The target is a DUF4440 domain-containing protein from Cytophagales, possibly just one domain of it: MKRHHFLWGVWGLLFALSTPTWAQTAAQKDQQAIMAQARAFSKAFVAKDTEKIVSFYTKDASIFPNRTKIMQGHEAIRKYWSFNAQVAHLEHKLMPEKIEIVGTTAYDYGYYKGKTQRQGKQASSWQGKYVVVWKKVQGVWKMHLDIWNSVKQ

The starting design is a 92-residue minibinder: QELSEDEEAELDALSEELRSMAYELLDEIEQAKNNGNFGESYQDMKEYKEEIEELAEKIKSKYGGNPEADSVLEEVDEDLKEIDELLEEMEQ

Predicted structure:
């Protein structure tokens, strides 16, 4: 009596062995989404687009500007991000150093830099550091807590 | 006299820092005006203005007479006058 010895598919093993590195973890996707939001924020700053900037914040977000009280909510944040027409925004970049994802919350810290020019003056380059707590709201990562301060040259 | 390569680098860094501080304070005064928090920030803004003045004096003491140093000091002196006027007008 002959026995059957082909109970496993070579196809399955070959497929498993050839699995590429294309798969992303949920954390990697969230990190990429947060970095895309940070780039879009910088673009909105250069464009002096106050309403776009406000849209990056949760409705009950808090910002922590230097030398002032904590400012909370979109109305206060809109007032903060109101721009001087006589100042050109030449560059802005958020440079995340670490982003830690915990479910629908993320802890992001890093550096920022920018370049602005007042009409009739030389351009000013400036830089600092930040911590942002992000929250994922209806599939979109938004800034919930945002604190920053300048770093000397 | 000509500055050494190291002195030129130092002057460039200090000049950039000084411009950045003056810009930051002017921007902060504008933000305080827009958000109605000016009175609460007044003392902290005065203290930062003093830091700007200290750095300007450092540059003047070490590099005064150099055309680049004198140029940034003149630019920032105009900024400091504007800062003073704004702080005085907006004091509550």

The binder's first helix runs from the target's Ser125 and Gln153, past Trp126, to Tyr80. Its second helix meets the target loop bearing Arg67, and its third offers acidic side chains to the target's Arg118 and Lys121. All complexes here are modelled, so structures and outcomes alike are predictions, not measurements. Every swap is made in the binder, on the running best.

Q: Binder Glu28 forms a salt bridge with target Arg67, and binder Tyr48 packs against that same arginine. Does E28I/Y48W bind less well than the starting design?

A: Yes, it is predicted to, and the model finds no reliable placement for it. Isoleucine cannot pair with a charge and tryptophan needs more room, so either could be responsible.

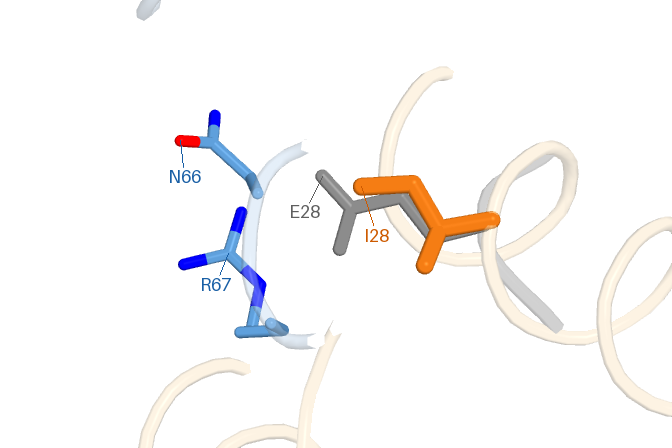
E28I, overlaid on the earlier pose near target Asn66 and Arg67, with the old side chain gray, the new one orange and target residues blue. These views use one predicted model apiece and draw its polar contacts as dashes; the description keeps to bonds found in a majority of the models.

Q: Binder Asn34 only grazes target Lys79 and Ser82. Is N34Q worth making?

A: Probably not; binding is predicted to fall, and the docking becomes uncertain. Glutamine has the same amide on a longer stalk, which may fit poorly here.

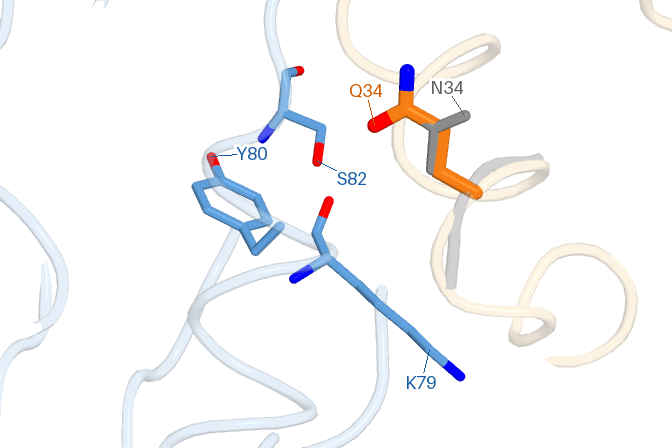
N34Q, overlaid on the earlier pose near target Lys79, Tyr80 and Ser82.

Q: Binder Gln31 rests on target Tyr80 and hydrogen-bonds to its backbone. What does Q31K do to binding?

A: It greatly strengthens predicted binding and becomes the running best. Lys31 keeps the packing without the hydrogen bond. Binder Arg19 now packs on target Gln122, and binder Ser20 bonds to the backbone of target Ser125. Binder Glu24 loses its links to target Asn66 and Arg67, as does binder Glu82 to target Arg118. These trades hardly explain the gain; perhaps a positive charge suits the carbonyls at the end of the target's helix.

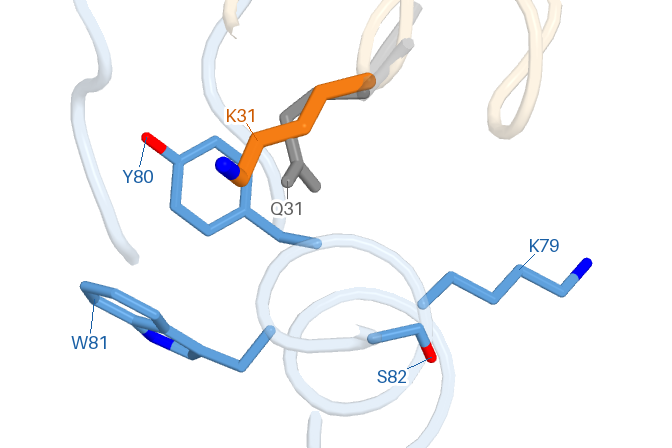
Q31K beside target Lys79, Tyr80, Trp81 and Ser82.

Q: Binder Glu16 hydrogen-bonds to target Ser125 and lies against Gln153, while binder Arg19 leans on target Gln122. Does E16D/R19S bind less well than the running best?

A: Yes, far less well in the prediction, with no dependable pose. Both side chains shorten and may no longer reach their partners.

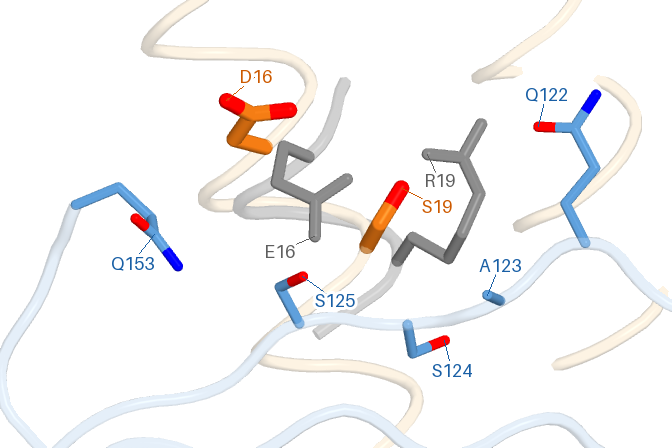
E16D/R19S near target Gln122, Ser125 and Gln153.

Q: Binder Ser20 hydrogen-bonds to the backbone of target Ser125. Is S20T worthwhile?

A: Probably not; weaker binding is expected. Threonine keeps the bond and adds packing on target Trp126, so the contacts do not explain the loss. Its branched side chain may sit less comfortably in the helix.

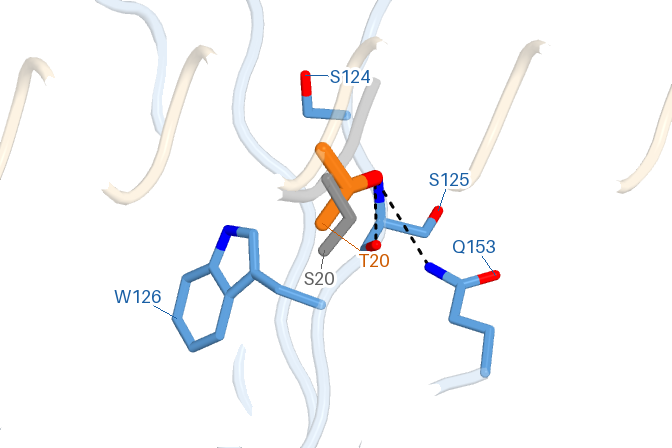
S20T beside target Ser125 and Trp126.

Q: Binder Glu16 contacts target Ser125 and Gln153. Binder Glu24 packs on target Trp126 and bonds to Ser150, and binder Asp79 pairs with target Arg118 and Lys121. What does E16P/E24D/D79N do?

A: It sharply weakens predicted binding and leaves the complex poorly defined. Proline can disrupt a helix, aspartate shortens the reach and asparagine removes a charge; their effects cannot be separated.

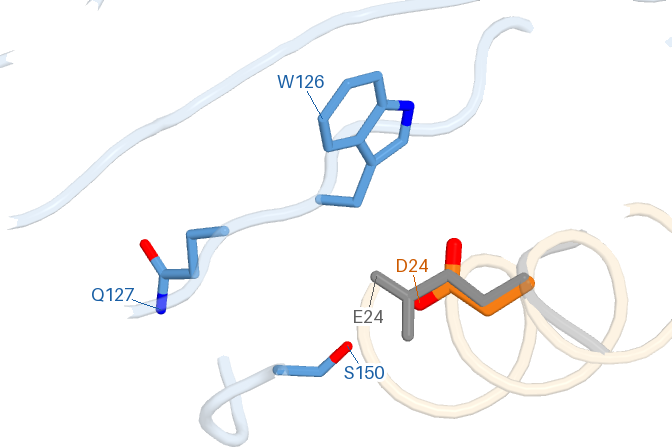
E24D, overlaid on the earlier pose near target Trp126 and Ser150.

Q: Binder Glu17 lies against target Lys152 and Gln153, binder Ser71 has no lasting contact, and binder Asp79 makes its salt bridges. Does E17Q/S71L/D79G bind less well?

A: Yes, a large drop is predicted, again without a trustworthy pose. Removing acids near basic target residues is a plausible cause, and glycine may also loosen the third helix.

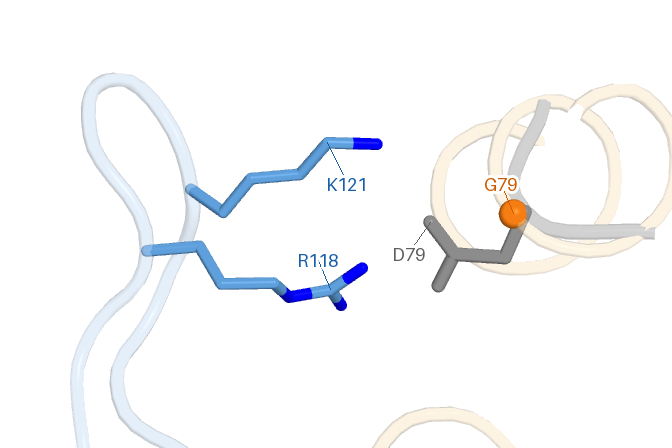
D79G, overlaid on the earlier pose near target Arg118 and Lys121.

Q: Binder Ser20 bonds to the backbone of target Ser125, and binder Tyr48 packs on target Arg67. Is S20A/Y48F worth it?

A: Not for binding; little change is expected, and the running best stays. Ala20 trades the bond for packing on target Trp126, while Phe48 still meets Arg67. Neither hydroxyl seems essential.

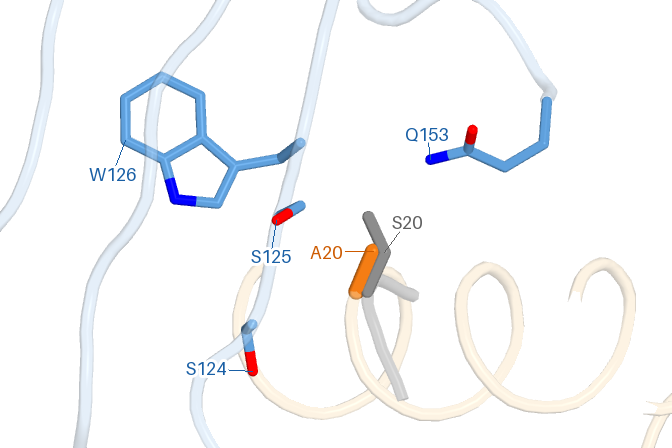
S20A beside target Ser125 and Trp126.

Q: Binder Lys31 lies against target Tyr80. What does K31E do to binding?

A: It weakens predicted binding greatly, and no convincing pose emerges. Lysine outperforms neutral glutamine and glutamate fares badly, suggesting that this spot prefers positive charge.

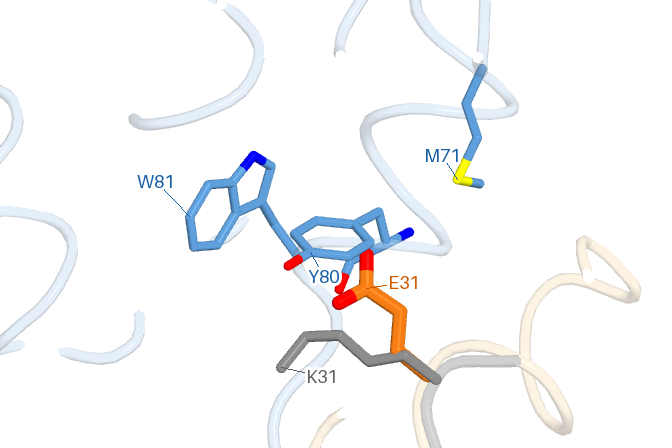
K31E, overlaid on the earlier pose near target Met71, Tyr80 and Trp81.

Q: Binder Tyr23 packs on target Thr116, Arg118, Ser124 and Trp126. Binder Glu28 engages target Asn66 and Arg67, and binder Asn35 touches target Met71 and Lys79. Does Y23W/E28D/N35V bind less well?

A: No, it is predicted to bind better, and all three swaps carry forward. Trp23 keeps the old contacts, reaches target Val87 and hydrogen-bonds to Thr116. Asp28 retains only the Arg67 salt bridge, and Val35 adds target Tyr80. Binder Lys31 also gains target Trp81, and binder Asn34 bonds to the backbone of target Ser82. Fuller nonpolar packing probably helps, though no single swap can take the credit.

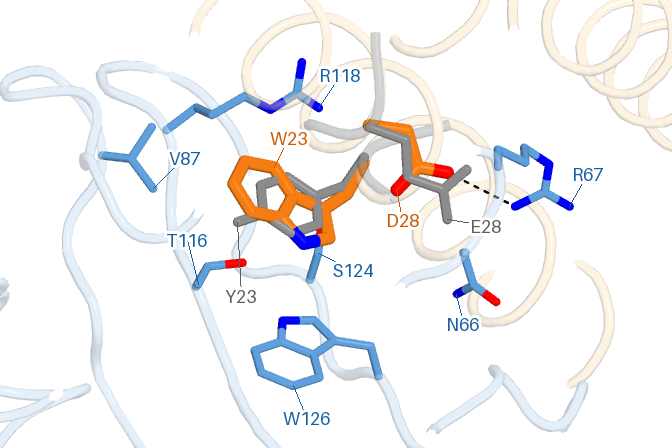
Y23W/E28D among target Arg67, Val87, Thr116, Arg118 and Trp126.

Q: Binder Glu24 hydrogen-bonds to target Ser150, while binder Asn37 and Tyr48 pack on target Lys69 and Arg67, respectively. Is E24F/N37S/Y48F worth making?

A: Probably not; binding is predicted to fall. Phe24 packs on target Trp126 and Ser150 but cannot hydrogen-bond, Ser37 only brushes target Thr68 and Lys69, and Phe48 keeps Arg67. Binder Trp23 loses target Val87, and binder Lys31 loses target Trp81. The new ring may disturb its neighbours' fit.

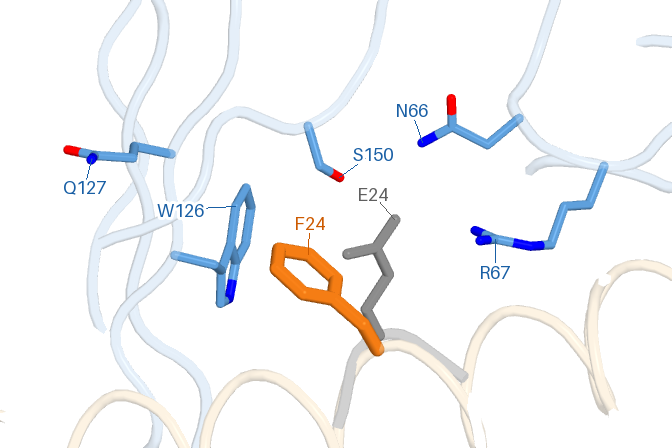
E24F near target Arg67, Trp126 and Ser150.

Q: Binder Ser20 bonds to target Ser125, binder Val35 packs on target Met71, Lys79 and Tyr80, and binder Tyr48 meets target Arg67. What does S20Q/V35T/Y48E do?

A: It greatly weakens predicted binding, and the binder shifts. Gln20 and Glu48 find no steady partners, and Thr35 keeps only Tyr80. Binder Trp23 and Asn34 lose their hydrogen bonds, and binder Lys31 leaves target Trp81. Extra length at 20, polarity at 35 or the missing ring at 48 could each contribute.

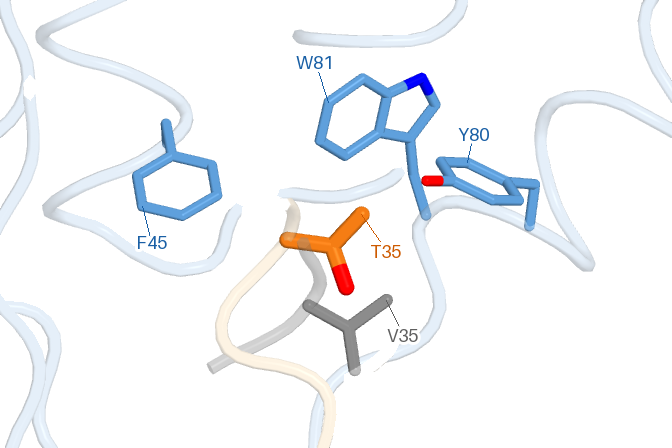
V35T near target Phe45, Tyr80 and Trp81, with the old binder overlaid on the new pose.

Q: Binder Met45 just brushes target Arg67. Does M45F bind less well than the running best?

A: No, about as well by prediction, and it is not kept. The ring packs on Arg67, but that arginine already has binder partners and may gain little from another.

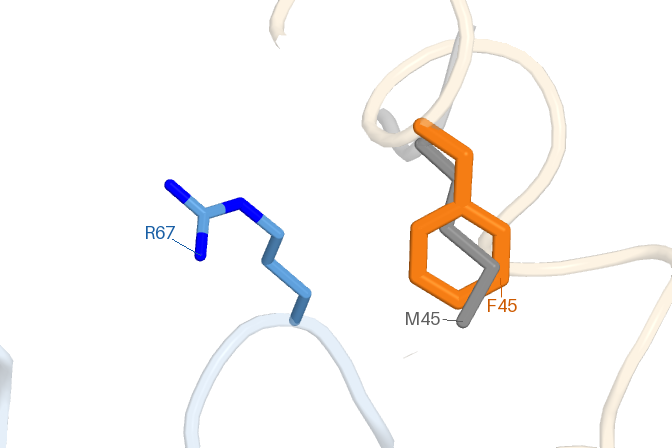
M45F beside target Arg67.

Q: Binder Leu26 grazes target Arg118, and binder Phe38, in a loop, has no steady target contact. Is L26F/F38D worthwhile?

A: Probably, yes. A gain is predicted, making this the running best. Phe26 packs on Arg118, and Asp38 lightly touches target Lys69. Binder Glu75 bonds to the backbone of target Gln122, while binder Glu40 stops packing on Lys69. An aromatic face suits arginine and an acid suits nearby lysine, so either swap may help.

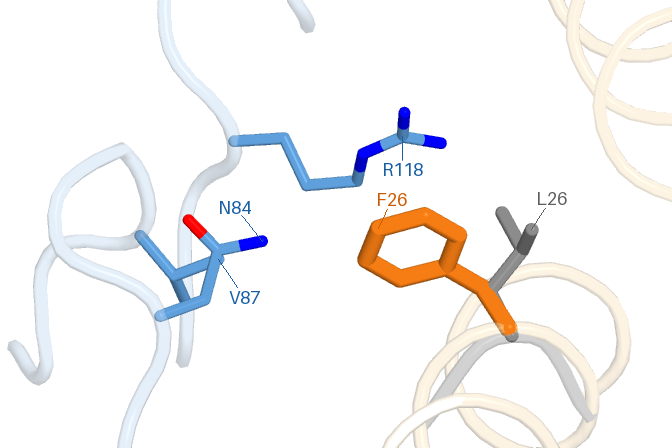
L26F near target Asn84, Val87 and Arg118.

Q: Binder Tyr48 rests on target Arg67, and binder Ile52 makes no lasting target contact. What does Y48F/I52V do?

A: Nothing notable; predicted binding holds steady, and the swaps are dropped. Phe48 keeps the packing and Val52 stays off the target. Binder Asp44 gains contact with Arg67, while binder Glu75 loses its bond to target Gln122. The ring at 48 seems to matter more than its hydroxyl.

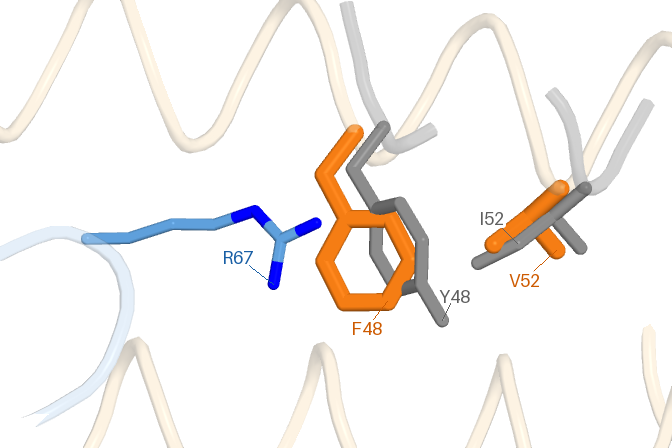
Y48F/I52V with target Arg67.

Q: Binder Glu24 bonds to target Ser150, while binder Ala22 and Asn37 have no steady target partners. Does A22V/E24F/N37S bind less well?

A: Yes, the model expects so. Val22 grazes target Arg118, Phe24 packs on target Trp126 and Ser150, and Ser37 stays free. Binder Arg19 gains a hydrogen bond to target Gln122, but binder Ser20 and Trp23 lose theirs, and binder Lys31 loses target Trp81. Lost polar contacts may outweigh the added packing.

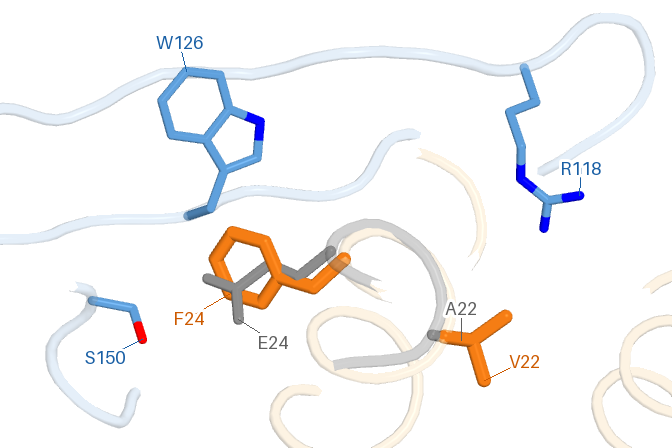
E24F/A22V near target Arg118, Trp126 and Ser150.

Q: Binder Glu24 hydrogen-bonds to target Ser150. Is E24F worth making alone?

A: Probably not; binding is predicted to weaken. The ring again packs on target Trp126 and Ser150, and binder Asp28 adds packing on target Arg67, but binder Ser20 and Trp23 lose their bonds to target Ser125 and Thr116. This swap suffices for a loss, probably because it replaces a polar partner with bulk that unsettles the helix's fit.

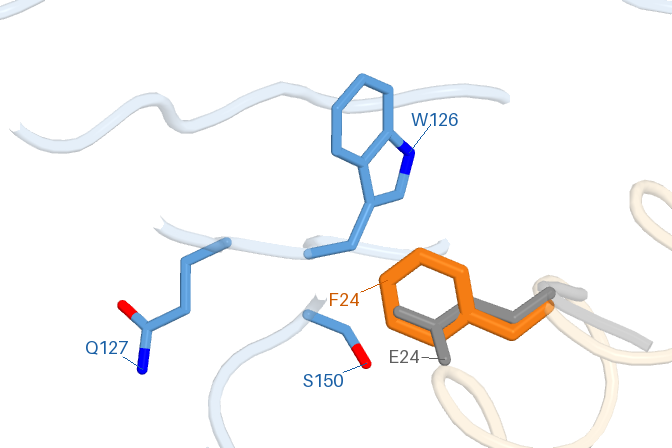
E24F beside target Trp126, Gln127 and Ser150.

Q: Binder Phe26 packs on target Arg118, and binder Tyr48 on target Arg67. What does F26M/Y48W do?

A: It weakens predicted binding. Both replacements still meet their arginines, and binder Glu24 gains packing on target Trp126, while binder Glu75 loses its bond to target Gln122. The contacts explain little; methionine's lack of a flat face or tryptophan's bulk could be responsible.

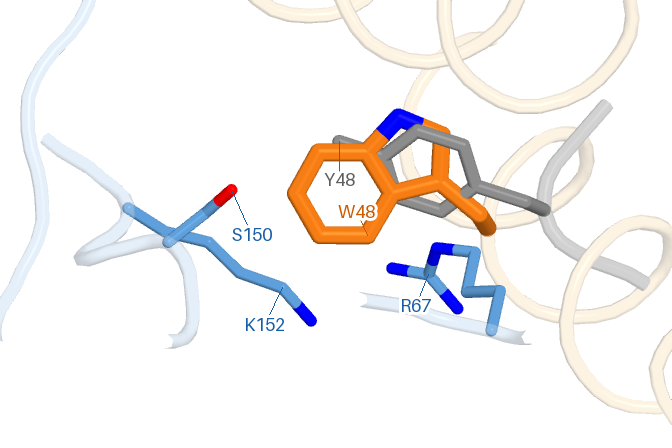
Y48W near target Arg67, Ser150 and Lys152.

The overall best comes from the L26F/F38D trial and carries Y23W/L26F/E28D/Q31K/N35V/F38D. Its modelled interface is confident, and it is predicted to bind far better than the starting design: QELSEDEEAELDALSEELRSMAWELFDDIEKAKNVGNDGESYQDMKEYKEEIEELAEKIKSKYGGNPEADSVLEEVDEDLKEIDELLEEMEQ

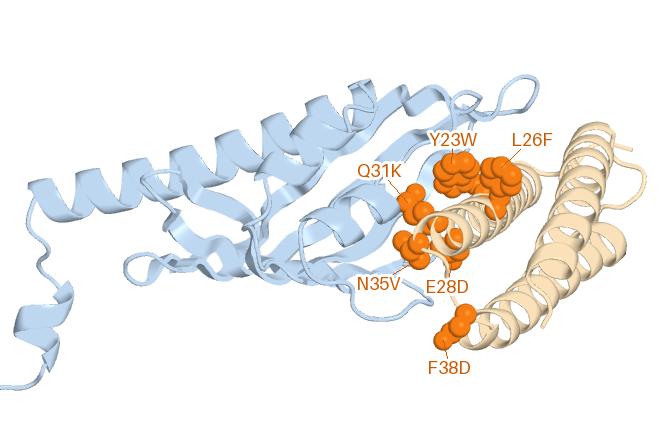
The whole final complex, with the target pale blue, the binder pale orange and side chains that differ from the start as orange spheres.

Against this target, the predictions favor an interface carried by the binder's first helix. Lysine at 31, against target Tyr80 and Trp81, has the clearest support. Tryptophan at 23 near target Thr116 and Trp126, phenylalanine at 26 on target Arg118, and valine at 35 by target Met71 and Tyr80 are favored too, though each arrives with other swaps. Binder position 20 appears to want serine or alanine, 24 a glutamate reaching target Ser150, and 34 its asparagine. Around these, the best design meets target Arg67 with an acid at 28 and a tyrosine at 48, where phenylalanine also serves, and meets target Arg118 and Lys121 with acids on its third helix.

The predictions argue against glutamate at 31, phenylalanine at 24, threonine at 20 and glutamine at 34. Less certainly, since these come only in combinations, they disfavor shortening 16 and 19, removing the charge at 28 or 79, and putting tryptophan or glutamate at 48.